The target is the hydrogenase maturation factor HypA from Eubacteriales.

Target sequence: MHELPIMEDVLNIVVDFGLRNNANKIVKINLRASALSGIIPKWATIFFKMISRDTIAQDAILEFAISPIRVNCRDCFQESDIQTNPPVFVCSACGSDEVSILSGRDLRIESIGIL

Starting nanobody, numbered sequentially along the chain: QVQLQESGGGLVQPGGSLTLSCAASGYTDNIGLMGWFRQAPGKENEGVAAIWVESGSTTYADSVKGRFTISRDNAKDTVYLRMNSLKPEDTAIYYCASIVWNPSLRKYEMYWGQGTQVTVSS

Predicted starting complex, target first:
Amino acid sequence: MHELPIMEDVLNIVVDFGLRNNANKIVKINLRASALSGIIPKWATIFFKMISRDTIAQDAILEFAISPIRVNCRDCFQESDIQTNPPVFVCSACGSDEVSILSGRDLRIESIGIL
Amino acid sequence: QVQLQESGGGLVQPGGSLTLSCAASGYTDNIGLMGWFRQAPGKENEGVAAIWVESGSTTYADSVKGRFTISRDNAKDTVYLRMNSLKPEDTAIYYCASIVWNPSLRKYEMYWGQGTQVTVSS
Repeated sequence: MHELPIMEDVLNIVVDFGLRNNANKIVKINLRASALSGIIPKWATIFFKMISRDTIAQDAILEFAISPIRVNCRDCFQESDIQTNPPVFVCSACGSDEVSILSGRDLRIESIGIL
Repeated sequence: QVQLQESGGGLVQPGGSLTLSCAASGYTDNIGLMGWFRQAPGKENEGVAAIWVESGSTTYADSVKGRFTISRDNAKDTVYLRMNSLKPEDTAIYYCASIVWNPSLRKYEMYWGQGTQVTVSS
């Protein structure tokens, strides 16, 4: 799991956004992470705190929303969410294990709060 | 370049205690954070505890809070993980890690030790 490179990417994006919008400070970053991303919010926040030092994003508050894994059943053609942790890839409607994963493994920035 | 060497692992009974140590060597001036991660059989790597070098601030995984203590000896570039009230679920390979500023690449890099086994069983 390489949370540090992912948080470096987040940092570069939010700093660029802030500078393009003449921000003095990034105060909040709202993130959406797929359950497939493997991101642990507590540790991602630690890494971000370290790498954001001496940037306009220093001390920004990170908030994470975790999106469930979405699948399509090849047997009944229903879409459903995988609710288990660790994930068990079965259709919630019919119990089939013939599912196709629809979700990516992405982390997305939903919004950035600036001053 | 930073090298990390763990020690102090072993076999211990439930309720027992161990202290792990991690000595950093090489170009240690730019170490910003040191910490402990663990990997149990069949599980993903999990952060356990970390300490910021400059401030001495610490953080812990919820599963170890109140039982584990991370500390640092500034004079020796060494961090310690005091583990009390050990449980079977604490059984894992424990890895020391550090986050280091690389001024040549203008990026942070993560360095890992080789790991030390901790086994908690009766």

All structures and binding changes here are computed predictions, not laboratory measurements.

## Mutant 1

We mutate the binder's tryptophan 52 to phenylalanine, glutamate 54 to arginine and serine 55 to aspartate in CDR2, and tyrosine 108 to tryptophan in CDR3. The starting design, our first reference, has no reliable pose from which to read contacts.

Mutant versus reference: the prediction is better, and all four mutations are carried forward. Phe52 lies against target Ile46 and Met50. Trp108 covers target Leu4, Met50 and Ile51, with a backbone hydrogen bond to Glu8. Arg54 rests on target Arg53 despite their like charges, while Asp55 finds no stable partner. Burying hydrophobic helical surface plausibly helps, but no single mutation can take the credit.

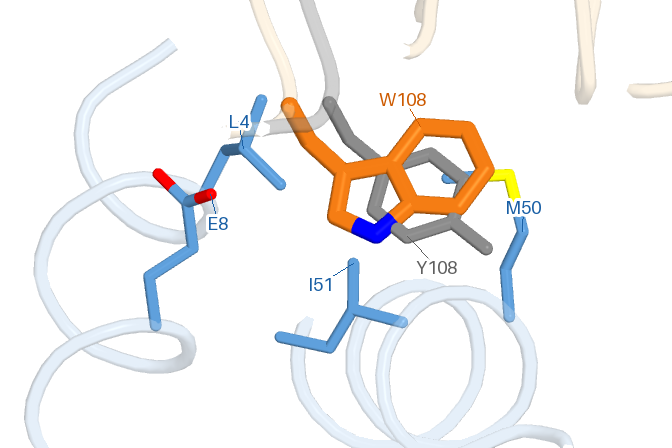
Binder tyrosine 108 (old side chain, gray) to tryptophan (new, orange), with target Leu4, Glu8, Met50 and Ile51 (blue). Each close-up shows one of several predicted models, with close polar atoms joined by dashes; the text follows the consensus of the predictions, so the two can differ.

## Mutant 2

Arginine 54, beside target Arg53, goes to proline. Tryptophan 108, on target Leu4, Met50 and Ile51, returns to tyrosine.

This mutant is predicted to lower affinity. Pro54 still touches target Arg53, and Tyr108 keeps the backbone hydrogen bond but loses Leu4. Binder Leu33 and Phe52 lose target Met50 and Ile46, respectively. Thinner hydrophobic packing may outweigh the gains, which include a salt bridge from binder Asp55 to target Lys49.

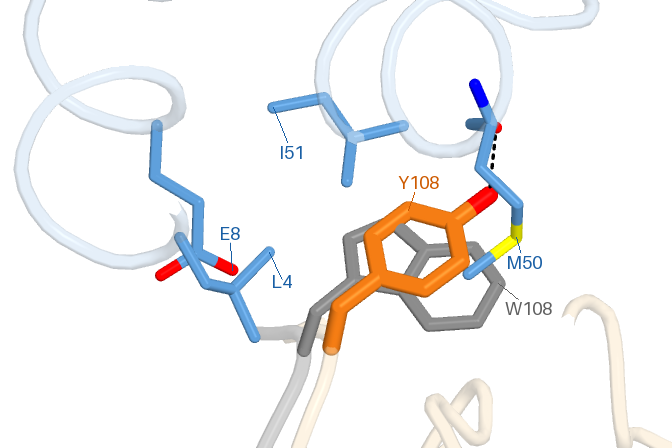
Tryptophan 108 to tyrosine, with target Leu4, Glu8, Met50 and Ile51.

## Mutant 3

Glycine 32 in CDR1, which grazes target Met50, becomes tyrosine. Tryptophan 108, on the patch around target Leu4 and Ile51, becomes lysine.

In the modelled complex, this mutant binds far less favorably than the reference, and no dependable pose emerges. Lysine probably replaces a broad aromatic face poorly, and tyrosine may not fit where glycine sat.

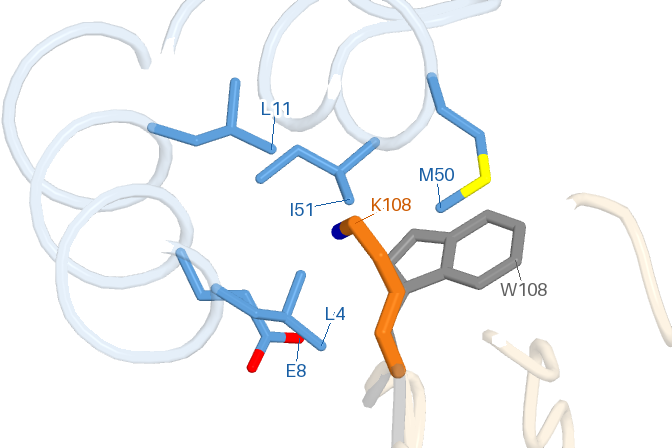
Tryptophan 108 to lysine, overlaid on the reference pose, with target Leu4, Glu8, Leu11, Met50 and Ile51.

## Mutant 4

Leucine 33 in CDR1 and methionine 110 in CDR3 both become phenylalanine. The leucine contacts target Met50, and the methionine contacts target Met1 and Phe47.

Against the target, this mutant is expected to perform worse than the reference. Its placement is uncertain. Both positions stay hydrophobic, so shape is the likelier problem: rigid rings may not fit where more adaptable chains did.

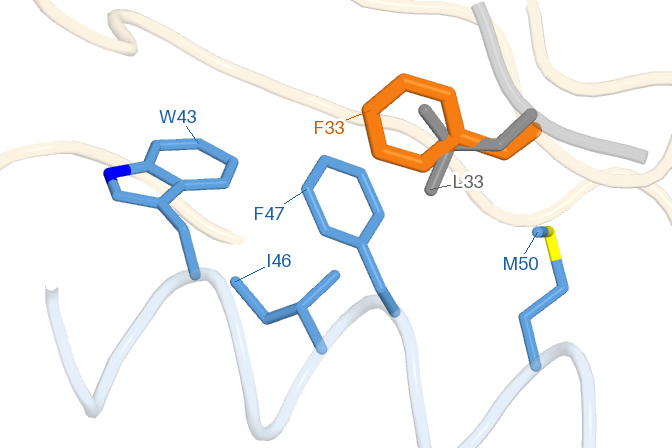
Leucine 33 to phenylalanine, with target Trp43, Ile46, Phe47 and Met50.

## Mutant 5

We change arginine 54, next to target Arg53, back to glutamate, and threonine 59, a CDR2 residue on target Trp43 and Ile46, to tryptophan.

The prediction is that this mutant may well bind much less tightly, and it has no convincing pose. Charge alone would favor glutamate beside Arg53, so either the bulky Trp59 crowds the helix or Arg54 offers something beyond charge.

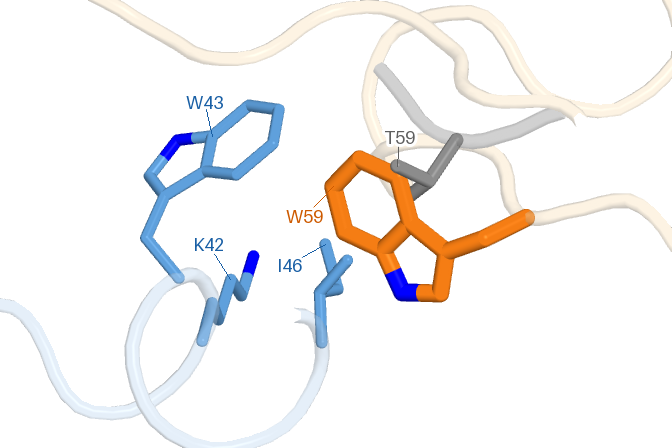
Threonine 59 to tryptophan, with target Lys42, Trp43 and Ile46.

## Mutant 6

Phenylalanine 52, on target Ile46 and Met50, becomes tyrosine. Lysine 107 in CDR3, which only brushes target Glu8, becomes arginine.

Set beside the reference, the computed result is better, so this mutant becomes the reference. Tyr52 keeps the old contacts and adds target Lys49. Arg107 has no lasting contact, and binder Met110 loses target Phe47. The contacts point toward tyrosine, whose polar tip suits the edge of a hydrophobic patch, although the pair is not separated.

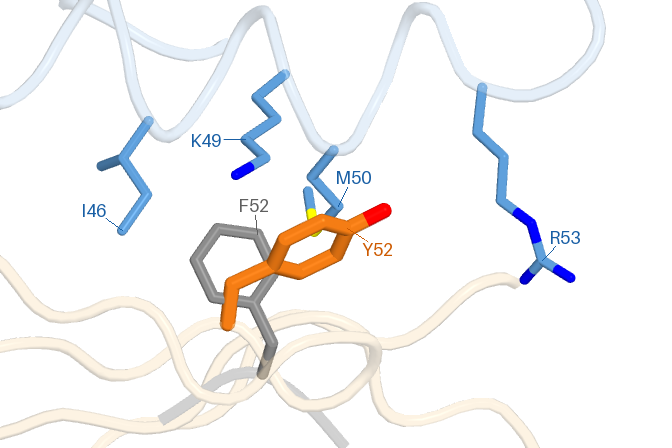
Phenylalanine 52 to tyrosine, with target Ile46, Lys49, Met50 and Arg53.

## Mutant 7

Tyrosine 52, spanning target Ile46, Lys49 and Met50, goes to valine. Threonine 59, now against target Lys42 and Trp43, goes to serine.

We class this mutant as affinity-lowering in the prediction. Val52 scarcely reaches target Ile46, and Ser59 contacts Ile46 instead of the threonine's partners. Both side chains shrink, probably leaving the helix less well covered.

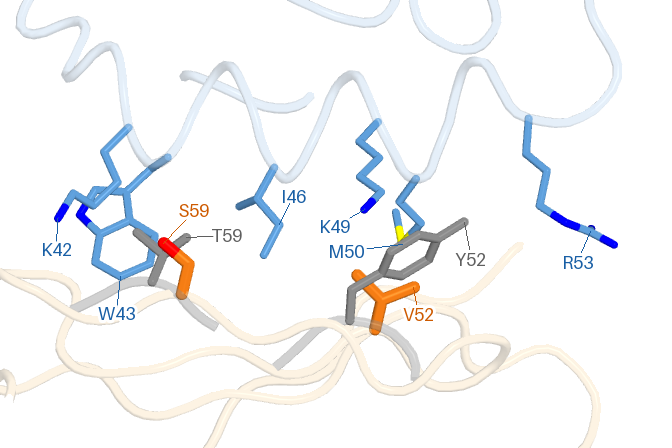
Tyrosine 52 to valine and threonine 59 to serine, with target Lys42, Trp43, Ile46, Lys49, Met50 and Arg53.

## Mutant 8

Leucine 33, nestled among target Ile46, Phe47 and Met50, becomes tyrosine. Aspartate 55, which in this reference forms a salt bridge with target Lys49, becomes phenylalanine.

Modelled with the target, the mutant binds far less favorably and cannot be placed reliably. It removes a charge pair and brings a large, polar-tipped ring to a hydrophobic site. Either could be responsible.

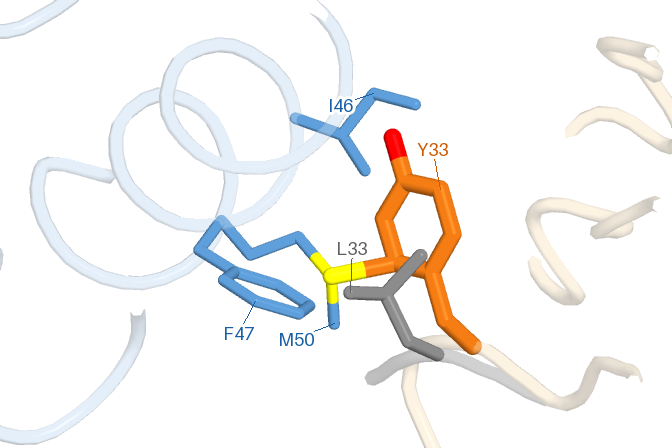
Leucine 33 to tyrosine, with target Ile46, Phe47 and Met50.

## Mutant 9

We mutate glycine 32, at the edge of target Met50, to serine, and aspartate 55, the partner of target Lys49, to asparagine.

Predicted performance falls far below the reference, with no trustworthy pose. Asparagine keeps aspartate's size but not its charge, and serine restricts a backbone that glycine leaves flexible. Modest substitutions may thus upset either a salt bridge or a loop's shape.

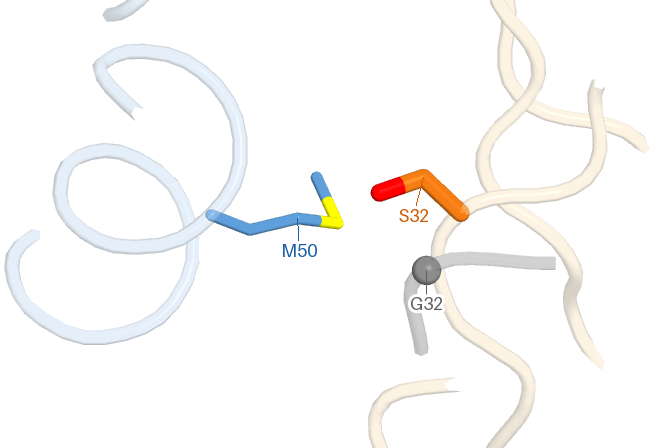
Glycine 32 to serine, with target Met50.

## Mutant 10

Here we change glycine 32 to lysine, tyrosine 52 to arginine, aspartate 55 to serine and isoleucine 99 to arginine. Ile99, in CDR3, sits on target Leu4, Phe47 and Met50. Gly32 and Tyr52 also border Met50, and Asp55 pairs with target Lys49.

This mutant is expected to bind much less tightly, and no clear pose survives. It probably forces charge onto hydrophobic surface, while making the binder more positive near target Lys49 and Arg53.

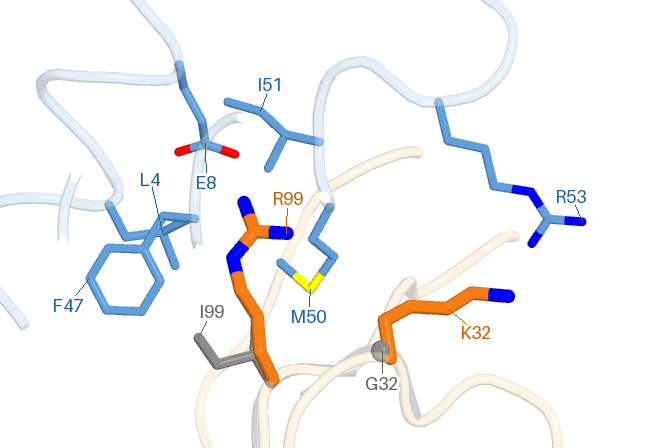
Isoleucine 99 to arginine and glycine 32 to lysine, overlaid on the reference pose, with target Leu4, Glu8, Phe47, Met50, Ile51 and Arg53.

## Mutant 11

The mutations are leucine 33 to phenylalanine, tyrosine 52 to serine, arginine 54 to serine and isoleucine 99 to leucine. Arg54 leans on target Arg53, while the other three surround target Met50.

Mutant against reference: far worse by prediction, with the pose unresolved. The serines presumably give up CDR2 packing, and Phe33 also appears in mutant 4, which likewise lacks a reliable pose. We cannot judge the conservative Leu99 separately.

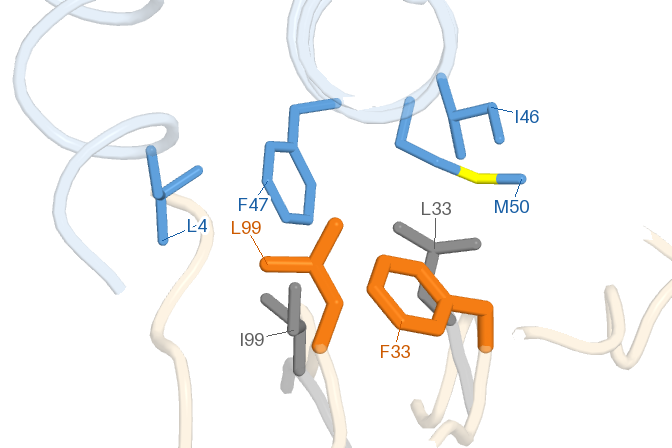
Isoleucine 99 to leucine and leucine 33 to phenylalanine, with target Leu4, Ile46, Phe47 and Met50.

## Mutant 12

Tyrosine 52, on target Ile46, Lys49 and Met50, returns to phenylalanine. Serine 57 in CDR2, hydrogen-bonded to target Lys49, becomes arginine.

The mutant is predicted to be strongly affinity-lowering. Phe52 holds target Ile46 and Met50 but loses Lys49, and Arg57 puts a positive charge beside that lysine. Since an earlier reference accommodates Phe52, repulsion from Arg57 is the likelier main cause.

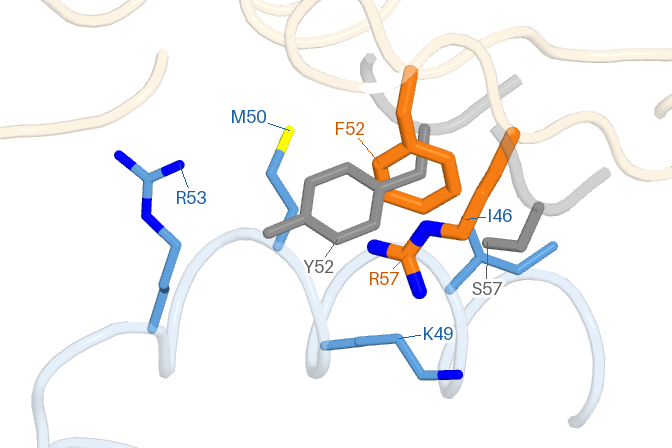
Tyrosine 52 to phenylalanine and serine 57 to arginine, with target Ile46, Lys49, Met50 and Arg53.

## Mutant 13

Threonine 59, against target Lys42 and Trp43, becomes asparagine. Tryptophan 108, over target Leu4, Met50 and Ile51, becomes valine.

Computed binding is far less favorable than for the reference. Asn59 touches target Ile46. Val108 keeps target Leu4 and has a backbone hydrogen bond to Glu8, but misses Met50 and Ile51, and binder Leu33 also loses Met50. Binder Trp101 gains target Glu8 and Ile51, and binder Arg106 hydrogen-bonds to target Asn12. These additions apparently cannot replace the packing on Met50.

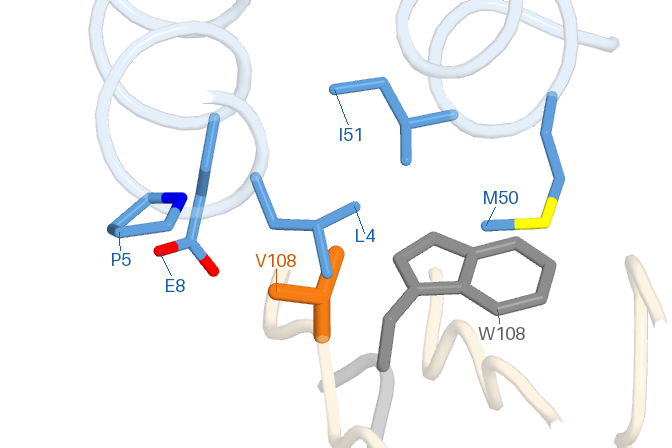
Tryptophan 108 to valine, with target Leu4, Pro5, Glu8, Met50 and Ile51.

## Mutant 14

We take leucine 33, on target Ile46, Phe47 and Met50, to tryptophan, and threonine 59, on target Lys42 and Trp43, to aspartate.

Against the target, the mutant is predicted to do worse. Trp33 retains target Phe47 and Met50 but not Ile46, which Asp59 now touches without forming a salt bridge to Lys42. Binder Asp55 pairs with target Arg53 as binder Arg54 stops packing there, and binder Met110 regains target Phe47. A poorly fitting ring or a carboxylate against hydrophobic surface could explain the decline.

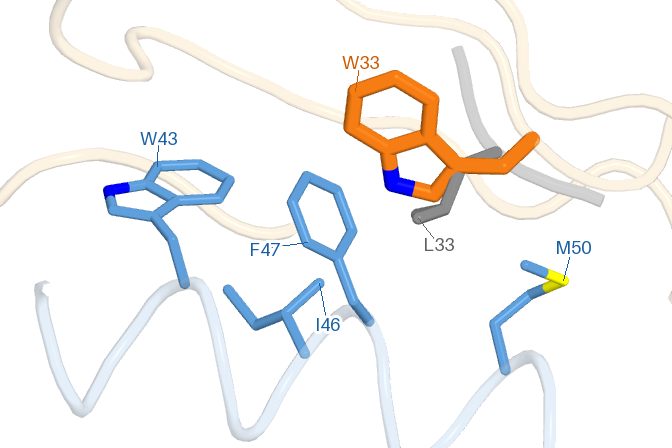
Leucine 33 to tryptophan, with target Trp43, Ile46, Phe47 and Met50.

## Mutant 15

Serine 57, hydrogen-bonded to target Lys49, becomes glutamate. Isoleucine 99, on target Leu4, Phe47 and Met50, becomes valine.

The prediction suggests tighter binding, and this mutant becomes the reference. Glu57 forms a salt bridge with target Lys49, the smaller Val99 keeps isoleucine's partners, and binder Met110 recovers target Phe47. Charge complementarity would also fit the result with Arg57 in mutant 12, though valine may contribute by easing the packing.

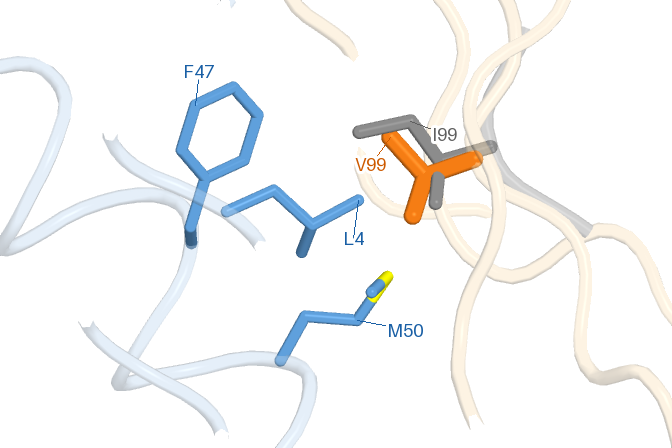
Isoleucine 99 to valine, with target Leu4, Phe47 and Met50.

## Mutant 16

Glycine 32, lightly touching target Met50, goes to proline. Tryptophan 108, on target Leu4, Glu8, Met50 and Ile51, goes to tyrosine.

Compared with the reference, the predicted result is far worse, with no credible pose. Mutant 2 keeps a pose with Tyr108, so proline's constraint on CDR1 may add to the cost of the smaller ring.

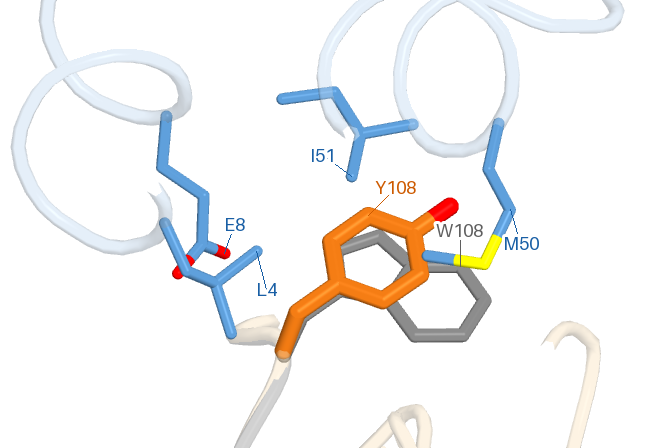
Tryptophan 108 to tyrosine, overlaid on the reference pose, with target Leu4, Glu8, Met50 and Ile51.

## What the target favors

Mutant 15 is the best design overall, predicted to bind far better than the start and with a confidently modelled interface. It carries the mutations Tyr52, Arg54, Asp55, Glu57, Val99, Arg107 and Trp108.

Final sequence: QVQLQESGGGLVQPGGSLTLSCAASGYTDNIGLMGWFRQAPGKENEGVAAIYVRDGETTYADSVKGRFTISRDNAKDTVYLRMNSLKPEDTAIYYCASVVWNPSLRRWEMYWGQGTQVTVSS

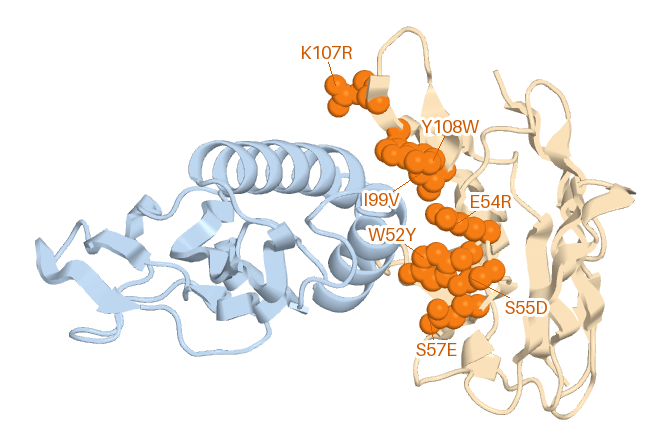
The final complex, with the target pale blue, the binder pale orange and side chains that differ from the start as orange spheres.

The predictions favor close coverage of the hydrophobic helical surface formed by target Leu4, Ile46, Phe47, Met50 and Ile51. On the binder, that means tryptophan at 108, aliphatic chains at 33 and 99, methionine at 110, and tyrosine at 52, which also hydrogen-bonds to the backbone of target Ile46. Binder Phe37, Ala50 and Trp112 extend the packing over target Met1 and Trp43.

At the rim, they favor acidic partners for the target's lysines: binder Glu57 for Lys49 and framework Asp62 for Lys42. Binder Arg54 pairs with target Asp54 in the final model, perhaps offsetting its closeness to Arg53. Binder Gly32, Asp55 and Thr59 are worth keeping, since every mutant replacing them does worse, although Asp55 shows no steady contact in the final model.

The predictions disfavor aromatic rings at binder position 33, smaller side chains at 52 and 108, positive charge near target Lys49, and charges on the hydrophobic patch. Because every mutant combines mutations, each of these preferences remains an inference.